# Reading a Nanobody Interface on a Sorting Domain, Mutation by Mutation

The surface in question is one face of a small, strand-rich domain: a greasy strip across neighboring strands, bordered by polar loops and positively charged side chains. It belongs to a T9SS type A sorting domain-containing protein from Reichenbachiellaceae. Such domains typically mark proteins for export through the type IX secretion system. The binder is a nanobody, numbered sequentially along the chain shown. Structures and outcomes alike are computed from modelled interfaces, not measured, so whether any design really binds is unknown.

Target sequence: VTAEDGVTIQDWLVTVTVEAEEVLSTSEEVAWSFYPNPVHDILKVKSLKEVTVYVMDLNGHQVLSAQKGTALELDVSGLGQGVYLLIVQDDKRIVSHKIVKEN

Starting nanobody: QVQLVEYGGGSVQAGGYLRLSCVASGSTGGIIWMGWYRQAPGKERELVASIFSSGSIDYADSVKGRFTISRDNAKNTVYLQMNSLKPEDTAVYYCAALSLRGFETPYWGQGTQVTVSS

Co-folded model of the target and the binder:
Amino acid sequence: VTAEDGVTIQDWLVTVTVEAEEVLSTSEEVAWSFYPNPVHDILKVKSLKEVTVYVMDLNGHQVLSAQKGTALELDVSGLGQGVYLLIVQDDKRIVSHKIVKEN
Amino acid sequence: QVQLVEYGGGSVQAGGYLRLSCVASGSTGGIIWMGWYRQAPGKERELVASIFSSGSIDYADSVKGRFTISRDNAKNTVYLQMNSLKPEDTAVYYCAALSLRGFETPYWGQGTQVTVSS
């Protein structure tokens, strides 16, 4: 893990906090959170900074409109059961997260 | 594995234009997002423009209306048309790509210098 400046290439340590990267943050701190996972209807995304979020299926197709903000509620109730990618982007980085949709 | 190579950097006077390209090679079939970041001397790296395989595009506010990103999925190439260049656009420009089959963070190119003189 090399992420003192907020960028990491480690598979499971995809975390950066912009405000704390040199003081409090470790490479394992996340700048945003999302819950619940698994999700049934609404996936909440909260972030210290404004992010743009996308939801993609495993074939790379976007399945929800992009949303931007610091506190988002993504309505996934119309998605079929399965694994999706939540892609979160701010001005410094982009990270994909696997999420599980359950009915 | 994905390898990214940037082309098209160089020096230009303010008001000019440049077109960058980034060619992806290797296991490219899973690429779902490509983008351009830049890093000016003494500043943090910042997003310039990005494009998903779906066609969804985002730009930094500082480049909206001047820069255009596009992607040729068949060639695994992303382009950045940079018009009305300003000295503030001087930076190393990096190509990045996310893959379904790769890590959760992007693959990165080595960067190409863009210098805009007044």
């Amino acid at each position: 893990v090399t992420a003192e400046d907020g960028v990491t290439i480690q598979d499971w340590l995809v975390t950066v906090t912009v405000e704390a990267e040199e003081v409090l943050s470790t490479s394992e701190e996340v700048a945003w959170s999302f819950y619940p996972n698994p999700v049934h209807d609404i996936l909440k995304v909260k972030s210290l900074k404004e992010v743009t979020v996308y939801v993609m299926d495993l074939n790379g197709h976007q399945v929800l409109s992009a949303q931007k903000g610091t506190a988002l509620e993504l309505d996934v109730s119309g998605l079929g059961q399965g694994v999706y990618l939540l892609i979160v982007q701010d001005d410094k980085r982009i990270v994909s997260h696997k999420i599980v949709k359950e009915n | 594995q994905v390898q990214l190579v940037e082309y098209g950097g160089g020096s230009v006077q303010a008001g000019g234009y440049l077109r960058l390209s980034c060619v992806a090679s290797g296991s490219t079939g899973g690429i779902i997002w490509m983008g351009w970041y830049r890093q000016a001397p003494g500043k943090e790296r910042e997003l310039v423009a990005s494009i998903f395989s779906s066609g969804s595009i985002d730009y930094a506010d500082s480049v909206k209306g001047r820069f255009t990103i596009s992607r040729d999925n068949a060639k695994n190439t992303v382009y950045l048309q940079m018009n009305s260049l300003k000295p503030e656009d001087t930076a190393v420009y990096y190509c990045a790509a996310l893959s379904l089959r790769g890590f959760e963070t992007p693959y990165w190119g080595q960067g190409t210098q863009v210098t805009v003189s007044s």

On the target, Tyr54, Met56, Leu85, Ile87 and Ile94 form the greasy strip. Gln89 offers a polar side chain within it, Ser96 offers its backbone, and Lys92 adds positive charge at the rim. The loop from Leu58 to Gln62 borders the other side.

The starting binder meets this surface with all three CDRs and some framework. Its Phe52 and Trp33 cover greasy residues, Ser50 hydrogen-bonds to Gln89, Glu44 forms a salt bridge with Lys92, and Leu47 and Glu104 pair with the backbones of Asp91 and Ser96. This design is the first reference. Each mutant is compared with the reference of its moment, and replaces it only if predicted binding improves.

## Phenylalanine 52 to valine

Phe52, in CDR2, lies against the target's Tyr54, Met56 and Ile87. What happens when valine replaces this large aromatic ring?

Predicted binding is greatly improved, and Val52 enters the reference. It still covers Tyr54 and Met56 but gives up Ile87. The binder's Ile32 now packs against Met56 and Ile87, while Trp33 gains a hydrogen bond to Gln89. A likely reason is that the smaller side chain leaves room for CDR1 to settle closer.

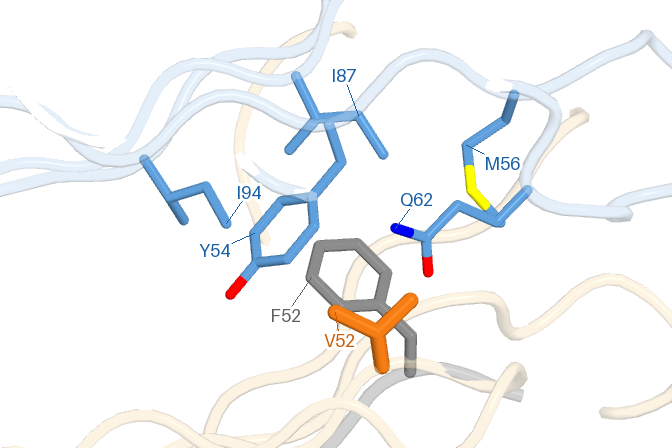
Phenylalanine 52 to valine, with the old side chain in gray, the new one in orange, and the target's Tyr54, Met56, Gln62, Ile87 and Ile94 in blue. These views use one predicted model apiece and draw its polar contacts as dashes; a bond that most other predictions lack is treated as absent in the text.

## Isoleucine 32 to tryptophan, with proline 106 to tryptophan

Ile32 in CDR1 covers Met56 and Ile87; Pro106 in CDR3 rests on Ile94. Can two tryptophans cover these greasy residues instead?

The answer is a large predicted loss, so the reference stays. The model settles on no trustworthy arrangement, and the new contacts cannot be read. Two bulky side chains may be more than this closely packed surface can accommodate, though the pair does not show which matters more.

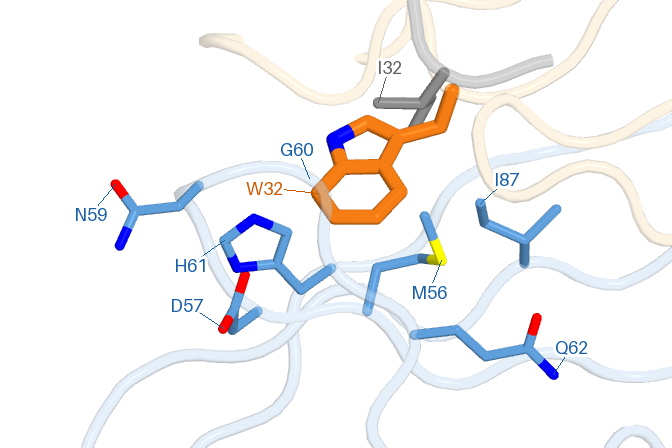
Isoleucine 32 to tryptophan, laid onto the earlier design's pose, near the target's Met56, Asp57, Asn59, Gly60, His61, Gln62 and Ile87.

## Aspartate 58 to serine, with leucine 98 to phenylalanine

Asp58 in CDR2 hydrogen-bonds to Thr52 and Gln89 and forms a salt bridge with Lys68. Leu98 in CDR3 packs against Ile94. Would a smaller polar residue and a larger greasy one serve as well?

Predicted binding is greatly reduced, and neither mutation is kept. The modelled pose is again too uncertain to interpret. One plausible contributor is charge: serine cannot replace aspartate's salt bridge with Lys68. The share due to phenylalanine remains unknown.

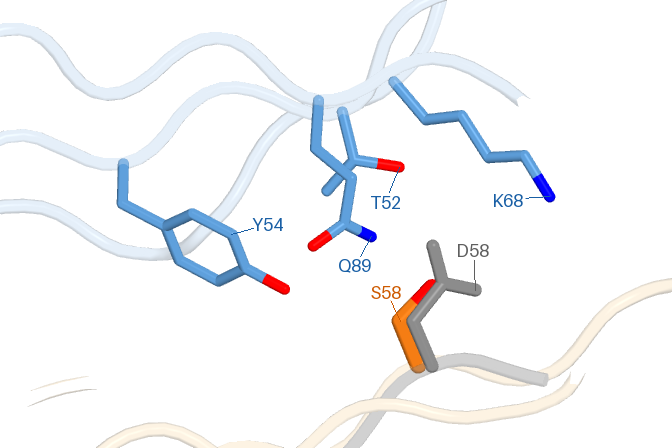
Aspartate 58 to serine, with the target's Thr52, Tyr54, Lys68 and Gln89.

## Isoleucine 32 to valine, tryptophan 33 to tyrosine, and serine 56 to threonine

Ile32 packs on Met56 and Ile87. Beside it, Trp33 packs on Gln89 and Ile94 and hydrogen-bonds to Gln89. Ser56 in CDR2 hydrogen-bonds to Gln62. What do three fairly conservative mutations do together?

They bring a predicted gain, and all three join the reference. Tyr33 keeps every contact of the tryptophan. Thr56 trades the Gln62 hydrogen bond for packing on Tyr54, while Val32 touches Met56, Gly60 and Ile87 only lightly. Threonine's extra methyl group may help against Tyr54, but the gain cannot be assigned to any one mutation.

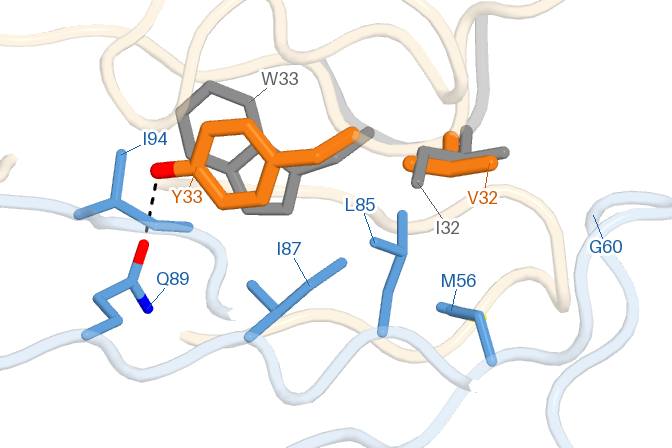
Tryptophan 33 to tyrosine and isoleucine 32 to valine, with the target's Met56, Gly60, Leu85, Ile87, Gln89 and Ile94.

## Tyrosine 33 to tryptophan, threonine 56 to arginine, and glutamate 104 to aspartate

Tyr33 now holds Gln89 and Ile94, Thr56 packs on Tyr54, and Glu104 in CDR3 pairs through its backbone with Ser96. Does this mutant hold the surface as well as the reference?

No: predicted binding is greatly reduced, and the reference is retained. Trp33 and Asp104 preserve the listed contacts, and Val32 packs on Met56. Arg56, however, moves to Ala66, and Asp58 loses both its hydrogen bond to Thr52 and its salt bridge with Lys68. The added positive charge may disturb that pairing, although three mutations are entangled here.

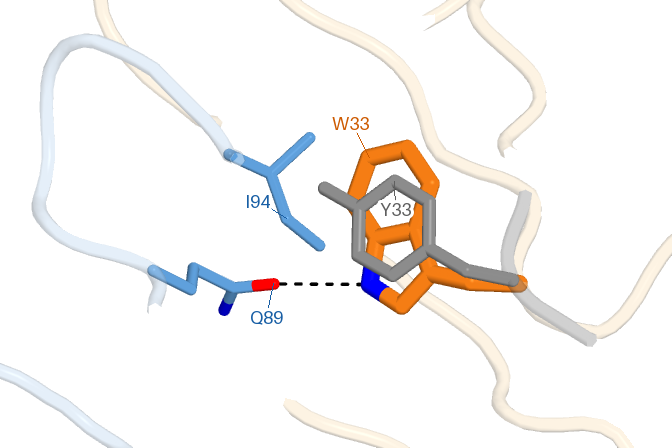
Tyrosine 33 to tryptophan, with the target's Gln89 and Ile94.

## Tyrosine 33 to histidine, leucine 98 to phenylalanine, and leucine 100 to isoleucine

Tyr33 both packs and hydrogen-bonds at Gln89, with Ile94 alongside. Leu98 covers Ile94, and Leu100 reaches Leu58, Asn59, Gly60 and Leu85. How does the interface respond when all three change?

The mutant suffers a large predicted loss and is set aside. No dependable pose emerges, so the contacts do not explain the result, and the three mutations cannot be separated.

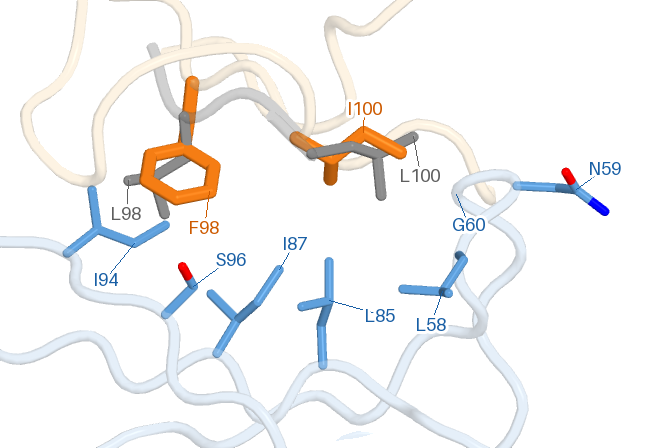
Leucine 100 to isoleucine and leucine 98 to phenylalanine, with the target's Leu58, Asn59, Gly60, Leu85, Ile87, Ile94 and Ser96.

## Serine 53 to glycine, with threonine 105 to asparagine

In CDR2, the side chain of Ser53 hydrogen-bonds to the backbone of Gly60. Thr105 in CDR3 makes only light contact with Ile94. How much do these small polar residues matter?

Predicted binding is reduced, and the reference is unchanged. Gly53 merely grazes Met56, and Asn105 lightly touches Glu28 and Val95, while Val32 picks up packing on Met56. Glycine has no side chain with which to keep the Gly60 hydrogen bond, a likely part of the loss.

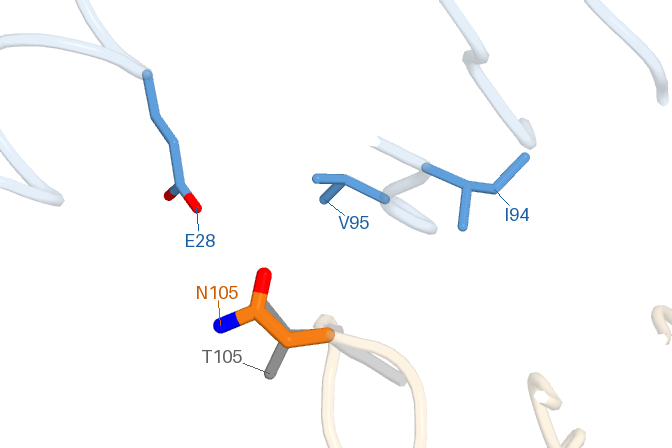
Threonine 105 to asparagine, with the target's Glu28, Ile94 and Val95.

## Serine 54 to leucine

Ser54 in CDR2 packs on Gln62 and hydrogen-bonds to it. Could a larger, greasy side chain take over this spot?

By prediction, binding is greatly reduced, and Ser54 remains. Leu54 finds only slight contact with His61; Val32's new packing on Met56 does not compensate. Since this is the only mutation, the loss belongs to it. Leucine cannot form the side-chain hydrogen bond that suits polar Gln62.

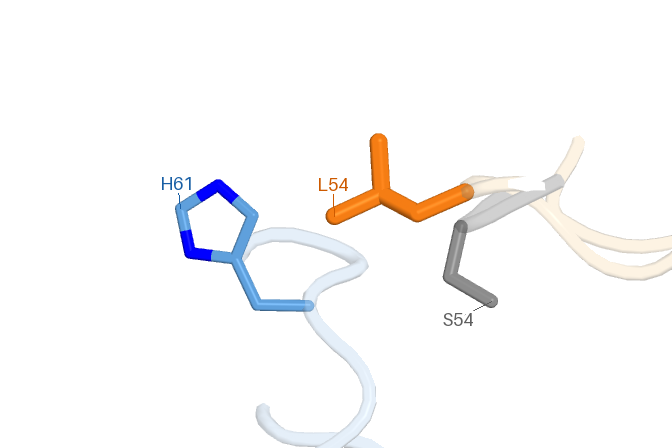
Serine 54 to leucine, with the old binder laid onto the new pose, near the target's His61.

## Valine 32 to isoleucine, tyrosine 33 to tryptophan, and valine 52 to phenylalanine

Val32 sits lightly over Met56, Gly60 and Ile87. Tyr33 engages Gln89 and Ile94, and Val52 packs on Tyr54 and Met56. What if all three regain the larger side chains of the starting design?

A large predicted loss follows, and the smaller trio stays. Phe52 does recover Ile87, but Trp33 loses its Gln89 hydrogen bond, as does Ser50. Ser54 no longer packs on Gln62, nor Thr56 on Tyr54. The combined bulk may push polar neighbors out of place.

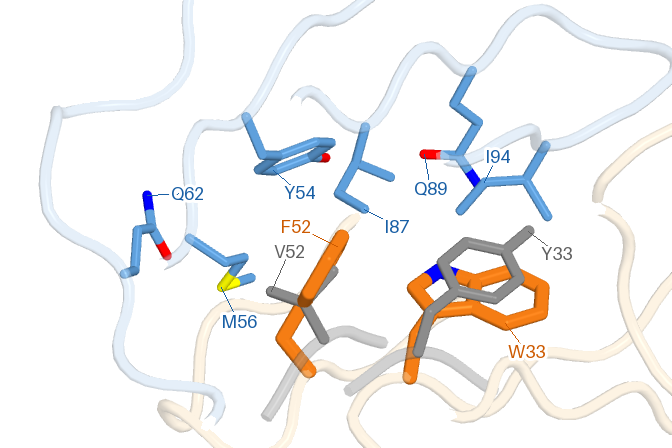
Valine 52 to phenylalanine and tyrosine 33 to tryptophan, with the target's Tyr54, Met56, Gln62, Ile87, Gln89 and Ile94.

## Tyrosine 33 to asparagine, with serine 53 to proline

Tyr33 combines ring packing with a hydrogen bond to Gln89, and Ser53 bonds to Gly60's backbone. Can a small polar residue and a rigid one stand in?

Predicted binding drops sharply, leaving the reference in place. There is no reliable pose to examine. Asparagine is polar but lacks an aromatic ring, and proline's side chain cannot hydrogen-bond; either could contribute.

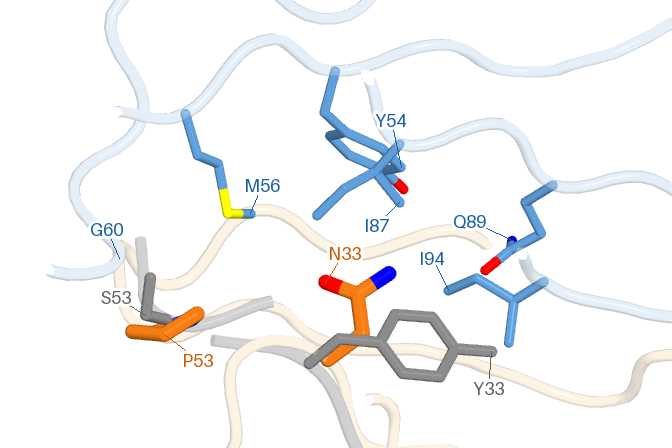
Tyrosine 33 to asparagine and serine 53 to proline, with the target's Tyr54, Met56, Gly60, Ile87, Gln89 and Ile94.

## Tyrosine 33 to isoleucine, with threonine 56 to serine

Tyr33 touches both polar Gln89 and greasy Ile94, and Thr56 packs on Tyr54. Is a purely greasy residue at 33 enough when serine returns at 56?

This mutant shows a large predicted loss, and neither mutation is adopted. Ile33 keeps Ile94 but not Gln89, while Ser56 only brushes Gln62. Isoleucine's inability to hydrogen-bond with Gln89 probably contributes, alongside any effect of serine.

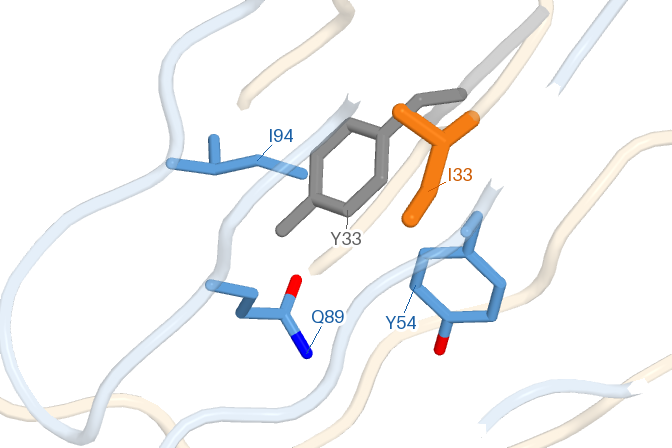
Tyrosine 33 to isoleucine, with the target's Tyr54, Gln89 and Ile94.

## Tyrosine 33 to leucine, with glutamate 104 to aspartate

Again Tyr33 gives up its place over Gln89 and Ile94, this time to leucine. Glu104, backbone-paired with Ser96, becomes a shorter acid. Does this combination keep the interface together?

Predicted binding is reduced, so the reference holds. Leu33 retains only Ile94. Asp104 keeps the backbone bonds and adds packing on Val95, and Tyr37 gains Ile94, but Leu98 loses Ile94 and Leu100 loses Gly60. The missing polar contact with Gln89 is a likely factor.

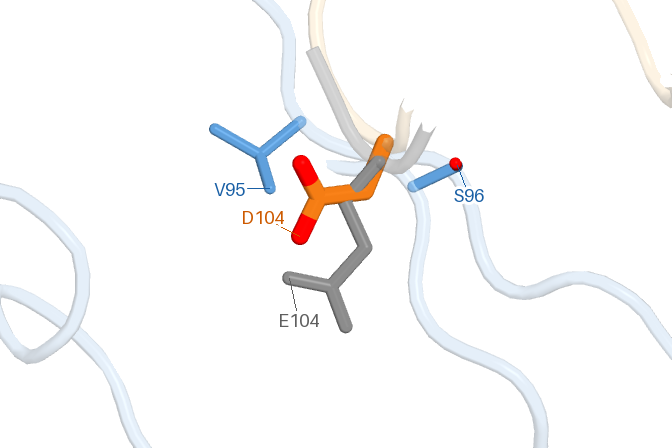
Glutamate 104 to aspartate, with the target's Val95 and Ser96.

## Valine 32 to isoleucine, serine 53 to aspartate, and leucine 100 to aspartate

Val32 lies lightly over the strip, Ser53 bonds to Gly60's backbone, and Leu100 packs among Leu58, Asn59, Gly60 and Leu85. What does adding two negative charges do here?

The prediction is a large loss, and none of the mutations is kept. The binder takes a different pose: Ile32 packs on the target's Val100, and neither aspartate makes lasting contact. A charged side chain at 100 is probably a poor match for Leu58 and Leu85.

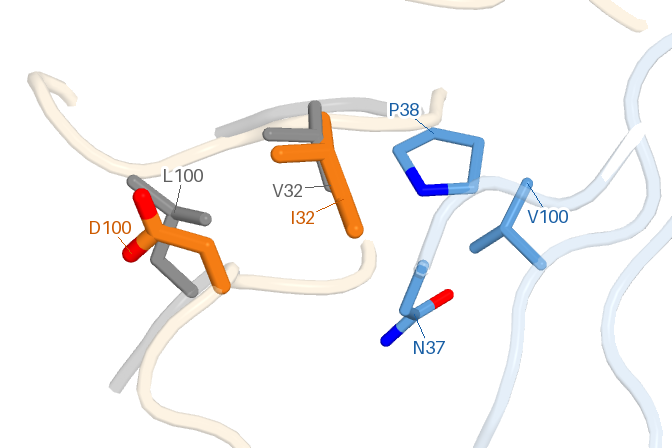
Leucine 100 to aspartate and valine 32 to isoleucine, with the old binder laid onto the new pose, near the target's Asn37, Pro38 and Val100.

## Valine 52 to isoleucine

Val52 covers Tyr54 and Met56. Does one more carbon change the picture?

Predicted binding is essentially unchanged, and valine stays. Ile52 still packs on Tyr54 but exchanges Met56 for Gln62. The two side chains are similarly greasy, which may be why the swap evens out.

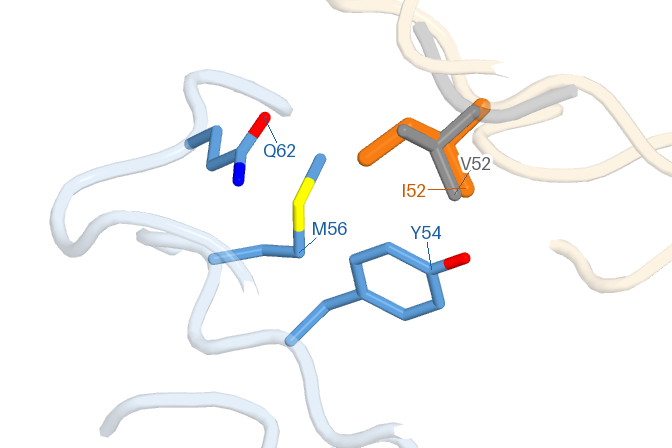
Valine 52 to isoleucine, with the target's Tyr54, Met56 and Gln62.

## Leucine 100 to valine, with glutamate 104 to glycine

Leu100 packs on Leu58, Asn59, Gly60 and Leu85, and Glu104 pairs with Ser96 through its backbone. What happens if both side chains shrink?

Predicted binding is improved, and both mutations enter the reference. Val100 keeps Leu58 and Leu85, and Gly104 keeps the backbone bonds to Ser96. Elsewhere, Leu98 reaches Ser96, and Phe103 packs on Leu85 and His97. Less bulk may let CDR3 lie closer, but the two contributions are not isolated.

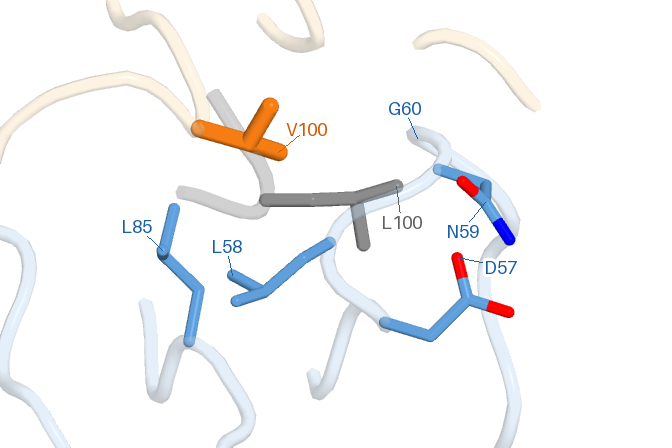
Leucine 100 to valine, with the target's Asp57, Leu58, Asn59, Gly60 and Leu85.

## Serine 53 to arginine, with threonine 105 to proline

Ser53 still bonds to Gly60's backbone, and Thr105 touches Ile94 lightly. Could a long, charged side chain and a rigid one improve on them?

Instead, predicted binding is greatly reduced, and the reference survives. Arg53 hydrogen-bonds to Asn59's backbone and packs on Gly60, and Thr56 gains a bond to Gln62. Yet the pose shifts: Pro105 has no steady contact, Ser54 loses its packing on Gln62, and Gly104 loses its backbone bonds to Ser96. Arginine's size may help drive the shift, but proline could too.

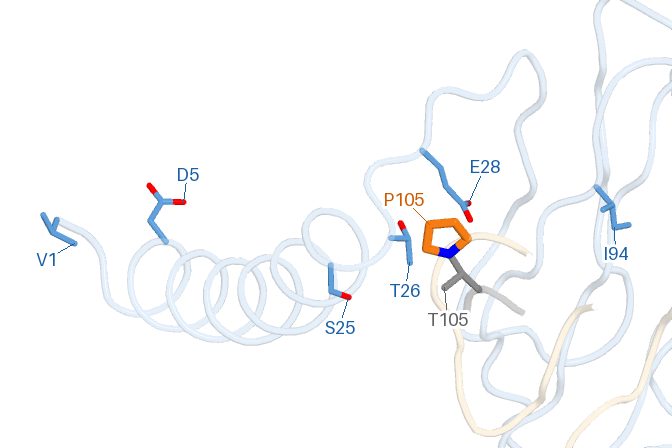
Threonine 105 to proline, with the target's Val1, Asp5, Ser25, Thr26, Glu28 and Ile94.

## Valine 52 to leucine

Val52 again sits on Tyr54 and Met56. Does leucine, another medium-sized greasy residue, do any better?

The predicted effect is negligible, and valine remains. Leu52 keeps Tyr54 but loses Met56, while Thr56 exchanges its packing on Tyr54 for a hydrogen bond to Gln62. These small trades plausibly cancel out.

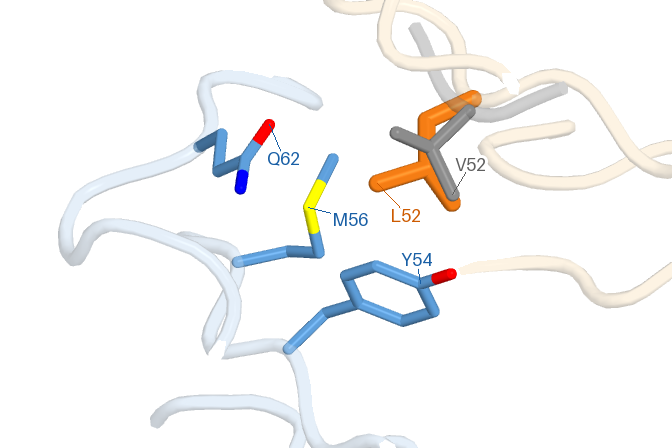
Valine 52 to leucine, with the target's Tyr54, Met56 and Gln62.

## The best design

The overall best is the reference formed when Val100 and Gly104 arrive. It also carries Val32, Tyr33, Val52 and Thr56, and its predicted binding is far better than that of the starting design.

Final nanobody: QVQLVEYGGGSVQAGGYLRLSCVASGSTGGIVYMGWYRQAPGKERELVASIVSSGTIDYADSVKGRFTISRDNAKNTVYLQMNSLKPEDTAVYYCAALSVRGFGTPYWGQGTQVTVSS

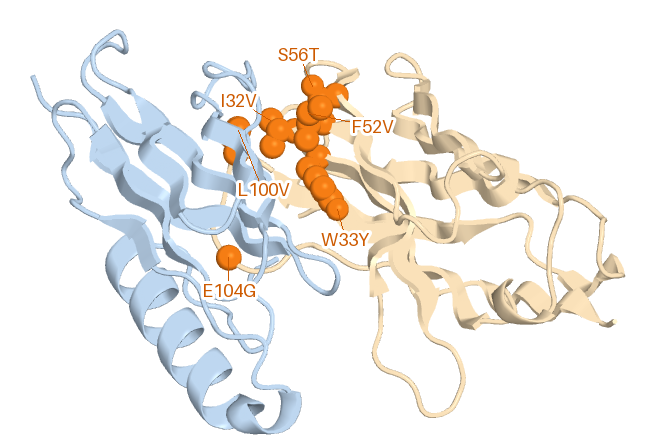
The whole final complex, with the target in pale blue, the binder in pale orange, and the side chains that differ from the start as orange spheres.

## What this target wants from a binder

The predictions favor a medium-sized greasy residue at 52, over Tyr54 and Met56. Valine clearly beats phenylalanine there, while isoleucine and leucine do about as well as valine. At 33, they favor tyrosine, which packs on Ile94 and hydrogen-bonds to Gln89. Every tested replacement for it fares worse, though always alongside other mutations, and the contacts do not fully explain why tryptophan falls short.

Along the polar loop, Ser54 is the clearest case: it suits Gln62, and leucine does not. Ser53, bonded to Gly60's backbone, also looks worth keeping, since glycine, proline, aspartate and arginine all appear in weaker mutants. Threonine at 56 and aspartate at 58 seem favorable, with less certainty.

In CDR3, valine at 100 suits Leu58 and Leu85 in the best design. Aspartate and isoleucine there belong to losing combinations, so greasiness alone may not be enough. Glycine at 104 retains the backbone pairing with Ser96, and Leu98 appears safer than phenylalanine. In the framework, Glu44 faces Lys92 with the opposite charge, and Leu47 pairs with Asp91's backbone; neither is tested by mutation.

What the predictions advise against is extra bulk over the greasy strip, greasy side chains facing Gln62, and changes that cost the hydrogen bonds to Gln89 or Ser96. Where mutations came together, these remain leads to test one at a time.